# Designing a minibinder for a Bacillaceae DUF1797 protein

The binder covers a stretch of β-strands and adjoining loops on its target, a DUF1797 family protein from Bacillaceae. This surface mixes polar and charged side chains with exposed aromatic and aliphatic ones.

Target sequence: MDLEELKKYLEIGHDIEFKFNNEKYSITPTGTGFCLTKFYNLDHQEYEHFDEFINKVTLNKYKLKDILDQINEIFIY

Starting binder, 93 residues: NNAALAKDPRVQFEIYLAALEAAQKAEAAESDKEFDKRLKEFDKRVDEVIKYLGENPFYRRKMLDILEYLIENLPPSRAEKIKKIKEKFLASQ

A model of the two together, with the target as the first chain:
């Protein structure tokens, strides 16, 4: 997946599930922003704008923008 | 109306978030008495997820994940109480 595809799905309003490093995550367009959650974890990260979201959201110690080509098992809802 | 509000992405997220936050508070309980009090709030939030998000596959998976996390990470006596809420959640499908 590349950044343009991700932006398109999220701005349309799709919820996304995917794996990275064998861990499962989801991204939710919340109506006022975008939220990343990790499965088996009660924390969440929300940012109001896509550019802010993609530059700041982390999966463990990685930025989402840096690992988009390494995500797999992608489900678009 | 209630059907239109239930389709609003922000309303759906807030319903899920309320359940997530109630789960965080229950996990953080320092005593069984405090846990039981917070569990009642969590159970109410799970009921709202069932009512408004129960047919949404994305949120169903996220709610099930919260329940399984709590079962795996709480002491056995507290986990058994979560298992009962999970049984209710699964039966609502």
């Amino acid at each position: 997946m590349d950044l343009e595809e991700l932006k398109k799905y999220l701005e349309i309003g799709h919820d996304i599930e995917f794996k990275f490093n064998n861990e499962k995550y989801s991204i939710t367009p919340t109506g006022t922003g975008f939220c990343l959650t990790k499965f088996y974890n009660l924390d969440h990260q929300e940012y109001e704008h896509f550019d802010e979201f993609i530059n700041k959201v982390t999966l463990n110690k990685y930025k989402l923008k840096d690992i988009l080509d390494q995500i797999n098992e992608i489900f678009i809802y | 109306n209630n059907a239109a509000l239930a389709k609003d992405p922000r309303v759906q997220f807030e319903i899920y978030l309320a359940a997530l936050e109630a789960a965080q508070k229950a996990e953080a309980a320092e005593s069984d008495k405090e846990f039981d009090k917070r569990l009642k709030e969590f159970d109410k939030r799970v009921d709202e997820v069932i009512k408004y998000l129960g047919e949404n596959p994305f949120y169903r998976r996220k709610m099930l994940d919260i329940l399984e996390y709590l079962i795996e990470n709480l002491p056995p006596s507290r986990a058994e109480k979560i298992k009962k809420i999970k049984e209710k959640f699964l039966a609502s499908q």

All structures and outcomes here are computed predictions about the interface, not measurements. Each candidate is compared with the parent, the best design so far, and mutations always refer to the binder.

## Helix 4 along the strands and the Y40 loop

What does P57V+K62M+D65F do to helix 4?

Prediction: Binding is much weaker, and no reliable pose emerges. In the parent, K62 hydrogen-bonds to the target's S26 and T37, D65 rests on its F39 and bonds to its Y40 backbone, and P57 grazes its Y77. Methionine and phenylalanine cannot supply those side-chain hydrogen bonds, a plausible cost, though no mutation is isolated.

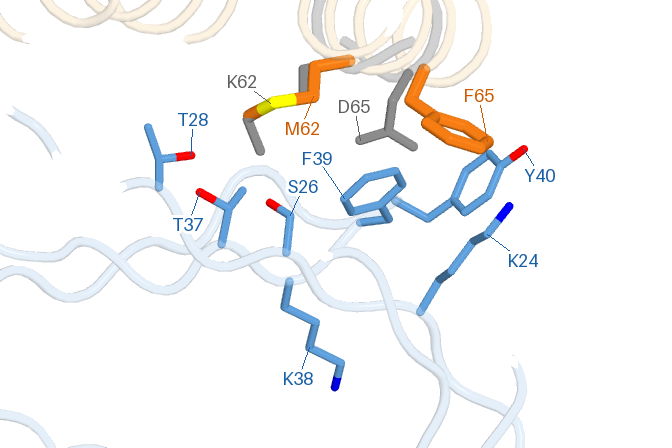
D65F and K62M near the target's S26, T37, F39 and Y40, with old side chains gray, new ones orange and target residues blue. Dashes in these pictures mark polar contacts in a single prediction; some don't hold up in repeat predictions, and the text doesn't count them.

How does Y59H fare in the same helix?

Prediction: It weakens predicted binding and leaves the placement uncertain. Y59 only brushes the target's T28, so its contacts do not explain the loss.

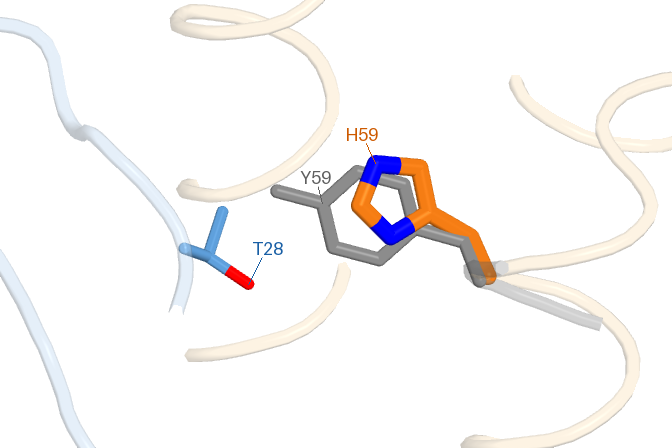
Y59H beside the target's T28.

What follows from Y16L+Q24E+D65E?

Prediction: Computed binding drops sharply, without a dependable pose. The parent's Y16 skims the target's T37, while Q24 and D65 hydrogen-bond to the target backbone at L42 and Y40. Glutamate lacks glutamine's donor group and reaches farther than aspartate, so either bond might suffer.

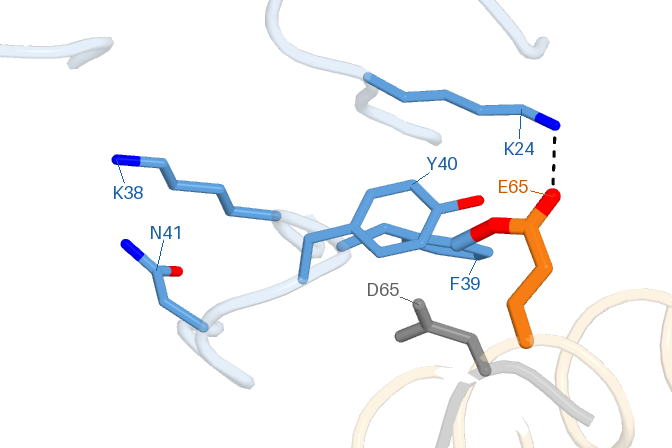
D65E near the target's K24, F39 and Y40.

## The T30 loop and the patch around L42

What happens with R10N in helix 2?

Prediction: Binding is far weaker, and the binder cannot be placed reliably. R10 lies against the target's T30 and T32, hydrogen-bonds to both and forms a salt bridge with its E46. Short, neutral asparagine probably cannot span this group of partners.

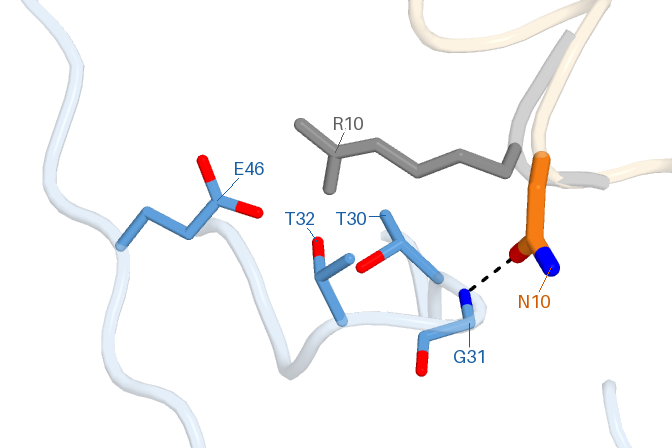
R10N with the target's T30, T32 and E46.

How does helix 4 respond to I66Q?

Prediction: Binding is essentially unchanged, and the parent stays. I66 packs against the target's L42, whereas Q66, in a shifted pose, just reaches its Y40. The binder's A23 also leaves L42, but its L20 gains Y40 and its F13 gains T28, so new packing may offset the old.

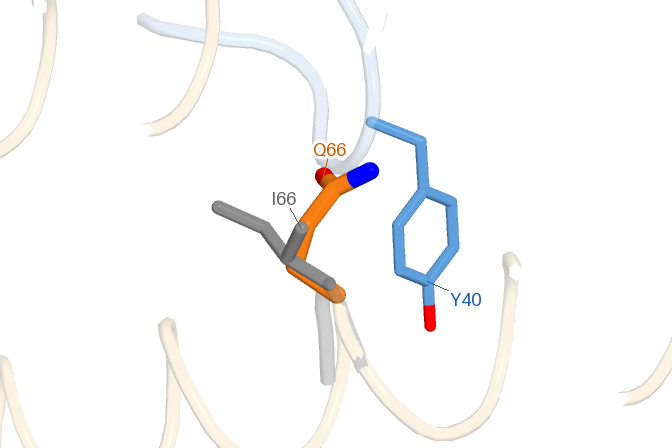
I66Q near the target's Y40, with the old binder laid onto the new pose.

What is the effect of R10P+K37E+L53I?

Prediction: The combination gives weaker predicted binding. P10 sits against the target's T30 and G31 but has neither arginine's hydrogen bonds nor its salt bridge to E46. Binder positions 37 and 53, in helix 3, make no lasting target contact before or after. That points toward R10P, although indirect effects remain possible.

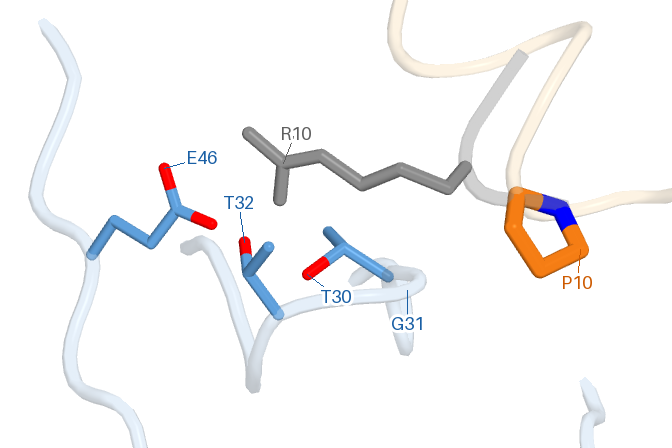
R10P with the target's T30, G31, T32 and E46.

What does L17H do in helix 2?

Prediction: Modelled binding becomes much weaker, with no trustworthy pose. L17 packs against the target's H44, and a more polar, rigid imidazole may fit that spot less well than leucine.

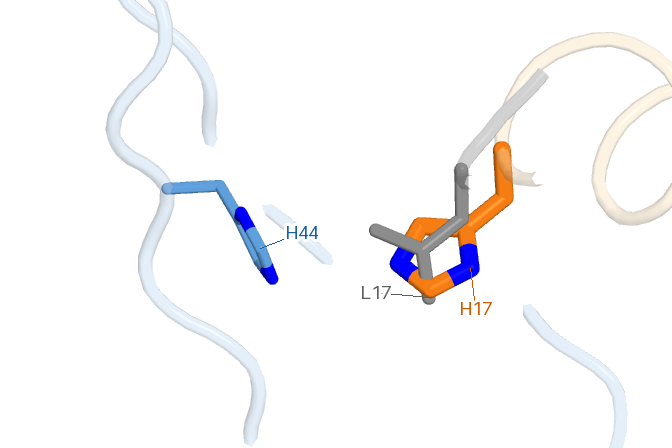
L17H beside the target's H44.

How does R10K+Q24D+F58L compare?

Prediction: Binding is weaker and the pose unresolved. Lysine keeps R10's charge but offers fewer hydrogen-bonding options, and aspartate lacks Q24's donor for the target's L42 backbone. Leucine would cover less than F58, whose ring lies across the target's D15, E17, S26, T28 and Y77. Any of these could contribute.

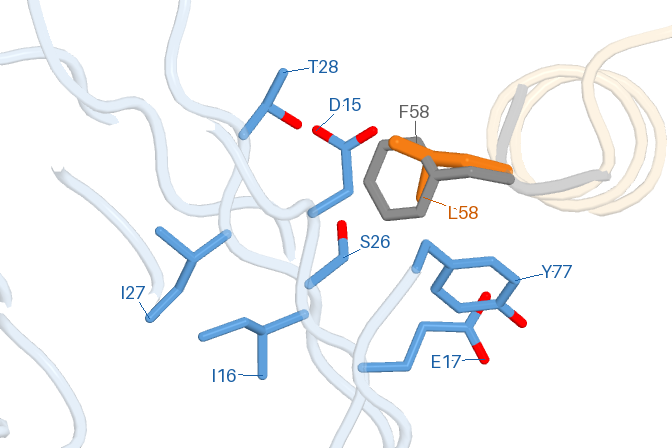
F58L near the target's D15, E17, S26, T28 and Y77, with the variant laid onto the parent's pose.

What comes of F13T+D65M+Y69E?

Prediction: A large loss of predicted binding follows, and no pose is convincing. In the parent, F13 lies on the target's T30 and C35, and Y69 on its Y40 and L42. Removing both rings plausibly costs packing, while M65 cannot make aspartate's bond to the target's Y40 backbone. The effects cannot be separated.

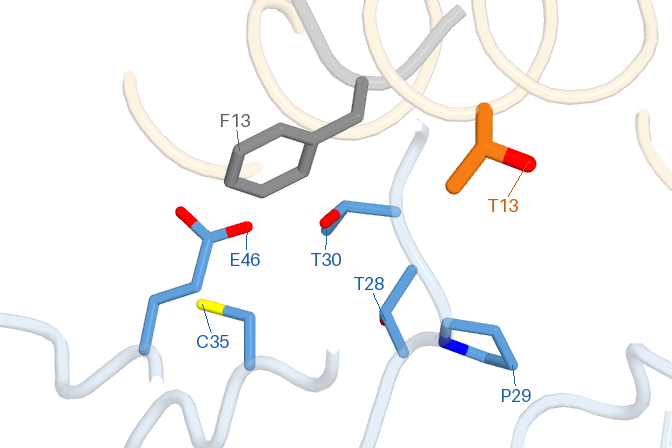
F13T near the target's T28, T30 and C35.

What does L20K change?

Prediction: Binding is much weaker, with no settled placement. L20 nestles against the target's L42 and H44. Lysine would bring a charge into this contact, and shedding the water around that charge is likely to be costly.

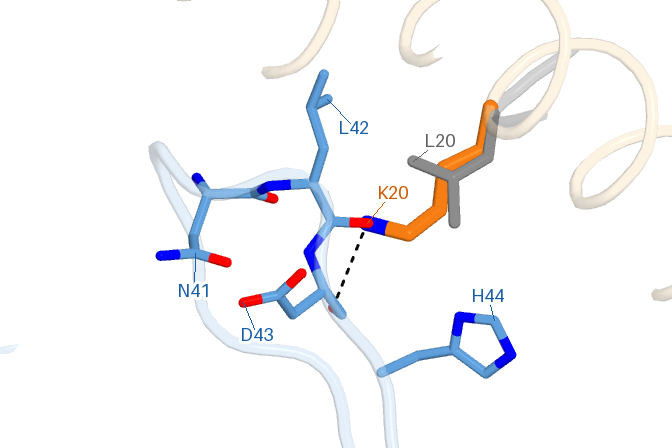
L20K with the target's L42 and H44.

And L20R+A23V+F58V?

Prediction: Expected binding is weaker, and the pose is in doubt. Arginine again puts a charge at binder position 20, V23 adds bulk where alanine meets the target's L42, and V58 replaces the ring lying across the strands. Each is a possible cause.

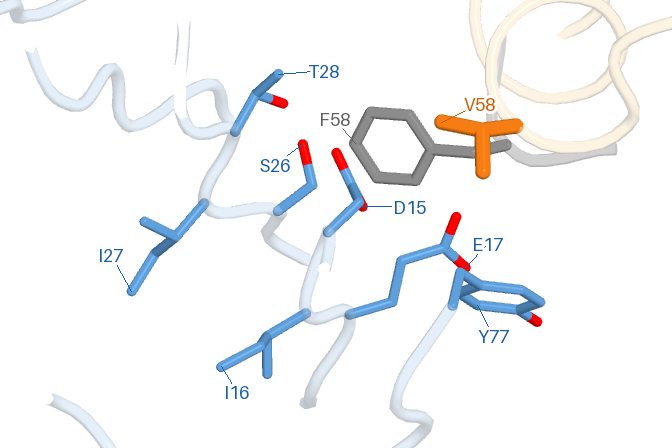
F58V near the target's D15, E17, S26, T28 and Y77.

## F39 and the margins of the interface

What does D65I do in helix 4?

Prediction: Binding is much stronger, and this candidate becomes the parent. I65 keeps the packing against the target's F39 but gives up the hydrogen bond to its Y40 backbone. The pose shifts: the binder's F13 leaves T30 for T37 and H44, its P9 meets T30, and its L17 leaves H44. Isoleucine suits an aromatic neighbor, but the gain may owe more to this reseating than to hydrophobicity itself.

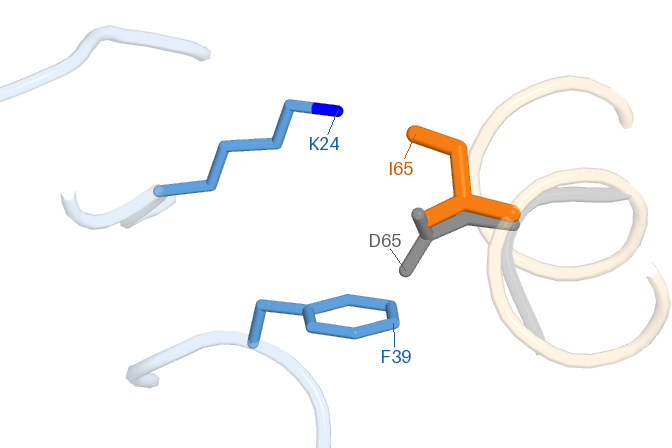
D65I with the target's K24 and F39, with the old binder laid onto the new pose.

What about L90E in helix 5?

Prediction: Computed binding holds level, so the mutation is not kept. Neither leucine nor glutamate here has a steady contact with the target.

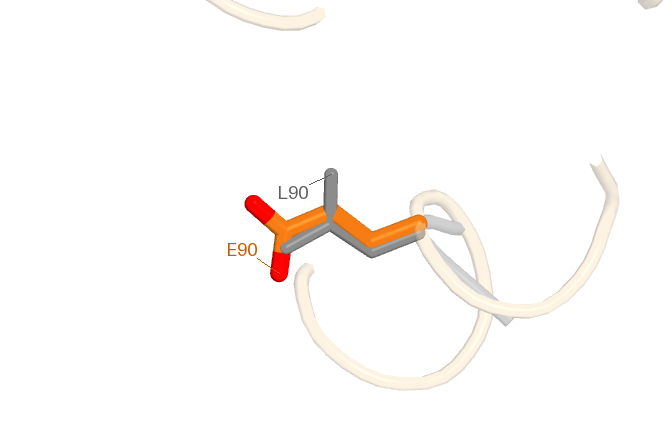
L90E, with no target residue close enough to draw.

How does F13Y+E27D+F58Y fare?

Prediction: Binding is far weaker, and no credible pose is found. The parent's F13 lies on the target's C35, T37 and H44, and its F58 on D15, S26 and Y77, so added hydroxyls may crowd either site. Shortening E27 could also break its hydrogen bond to the target's Y40.

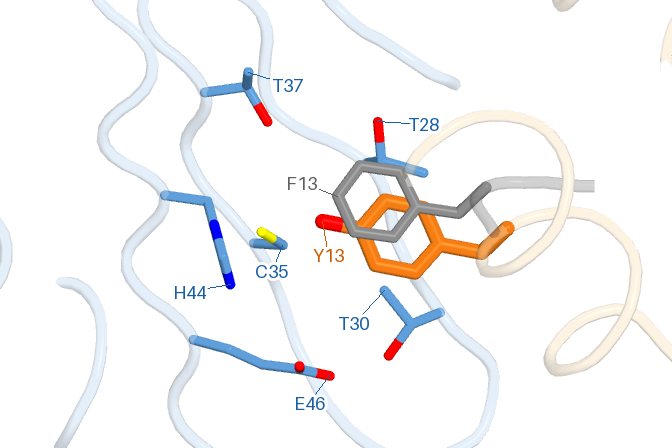
F13Y near the target's C35, T37 and H44.

What results from L5K+E14L+P57E?

Prediction: Binding is about the same, and the parent is retained. Binder positions 5 and 14 stay clear of the target, and E57 packs against its Y77 as proline does. The binder's R61 gains a hydrogen bond to Y77 while its R10 loses those to T30 and T32, perhaps an even trade.

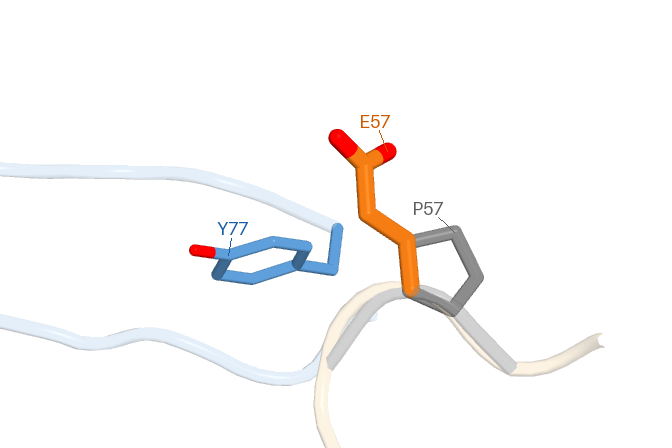
P57E beside the target's Y77.

What does E14L do alone?

Prediction: It makes no appreciable difference to predicted binding and is set aside. This helix 2 position still has no persistent target contact. Elsewhere, the binder's L20 picks up the target's N41, and its R10 loses the hydrogen bond to T30.

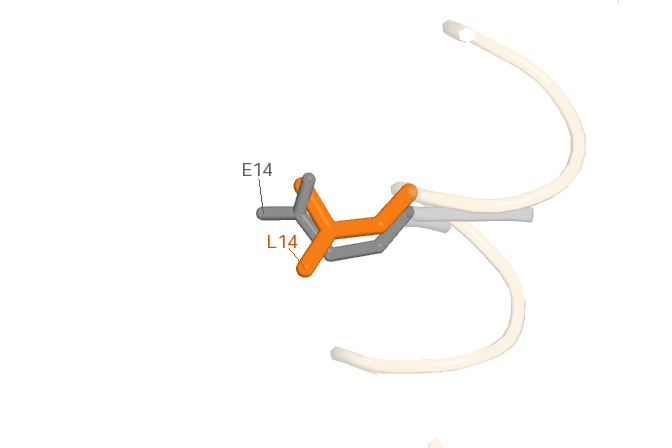
E14L, with no target residue within drawing range.

## Around K24, F39 and Y40

What is the effect of N56S+I65D+Y69H?

Prediction: Binding is stronger, and all three mutations pass into the new parent. The restored D65 still packs against the target's F39 and now forms a salt bridge with its K24, despite lying near the like-charged E17. H69 touches the target's F39 and Y40, where tyrosine reaches only Y40. The binder's R61 loses its salt bridge to E17 but also escapes the positive K24. S56, in a loop, has no steady target contact, and neither does the asparagine it replaces. Aspartate apparently fares better in this setting than in the starting design, though no single mutation can be credited.

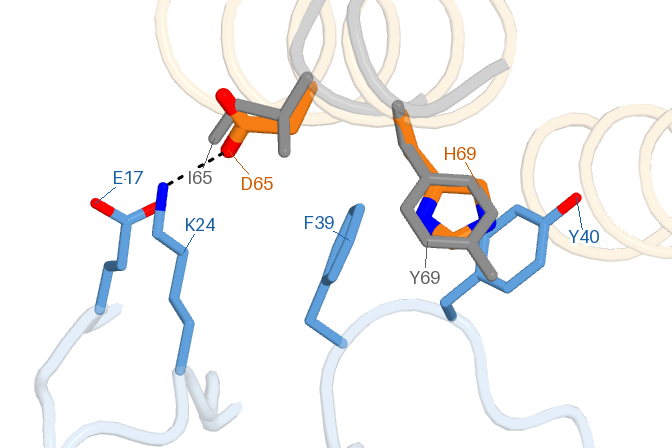
I65D and Y69H with the target's E17, K24, F39 and Y40.

How does D65H compare?

Prediction: Modelled binding is comparable, so D65 stays. H65 keeps the contact with the target's F39 while losing both the attraction to K24 and the repulsion from E17. The binder's R61 regains its salt bridge with E17, and its H69 leaves F39. The K24 salt bridge therefore seems dispensable.

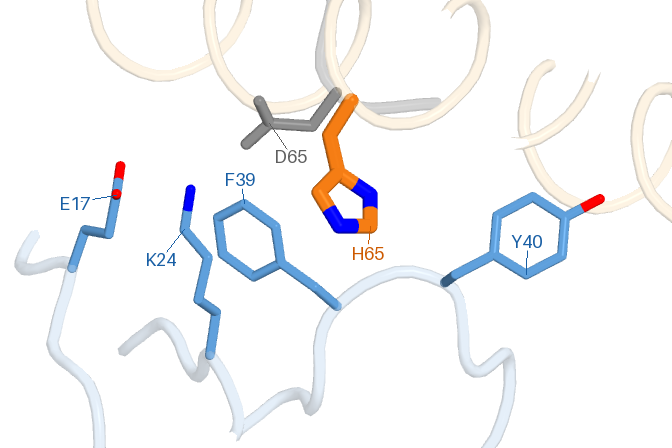
D65H with the target's E17, K24, F39 and Y40.

What follows from R10Y+P57W+H69I?

Prediction: Binding is weaker, and the parent stands. W57 still meets the target's Y77, and I69 its F39 and Y40. Y10 rests on the target's T30 but loses the hydrogen bonds to T30 and T32 and the salt bridge to E46. That loss is the likeliest cause, though it is not isolated.

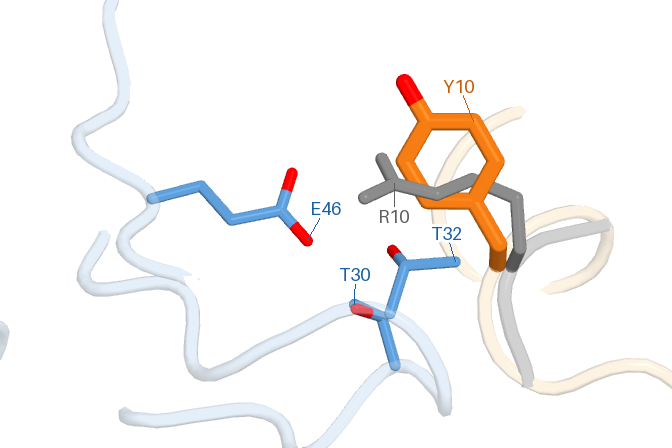
R10Y with the target's T30, T32 and E46.

## The whole interface

The best design overall comes from N56S+I65D+Y69H. Because position 65 returns to aspartate, it differs from the start only by N56S+Y69H, yet its predicted binding is much stronger and its interface is modelled with confidence.

Final binder: NNAALAKDPRVQFEIYLAALEAAQKAEAAESDKEFDKRLKEFDKRVDEVIKYLGESPFYRRKMLDILEHLIENLPPSRAEKIKKIKEKFLASQ

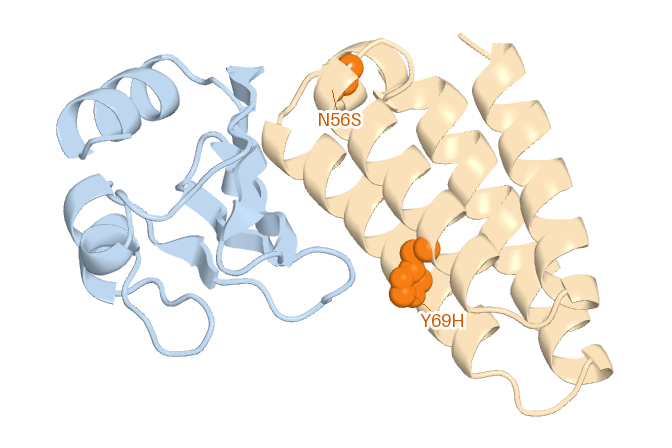
The final complex, with the target pale blue, the binder pale orange and side chains that differ from the start as orange spheres.

The predictions favor an interface carried by binder helices 2 and 4. In helix 2, they favor arginine at position 10, reaching the target's T30, T32 and E46; every candidate that replaces it has weaker predicted binding. They also favor phenylalanine at 13 against the target's C35 and H44, and leucine at 20 against its Y40 and L42. The binder's Q24 and E27 add hydrogen bonds to the target's Y40, though neither is tested alone.

In helix 4, the favored pattern is F58 across the target's D15, S26 and Y77, K62 bonding to its S26, and H69 against its F39 and Y40, all supported only by contacts and combined mutations. Position 65 needs a side chain that packs against F39, and aspartate, isoleucine or histidine can serve, depending on the surrounding residues. Binder positions 14, 66 and 90 tolerate the substitutions tried.

The predictions argue against a short, neutral residue at binder position 10, a positive charge at 20, and histidine at 17 or 59. They also caution against shrinking F13 or F58 or turning them into tyrosines, changes seen only in combinations with weaker predicted binding.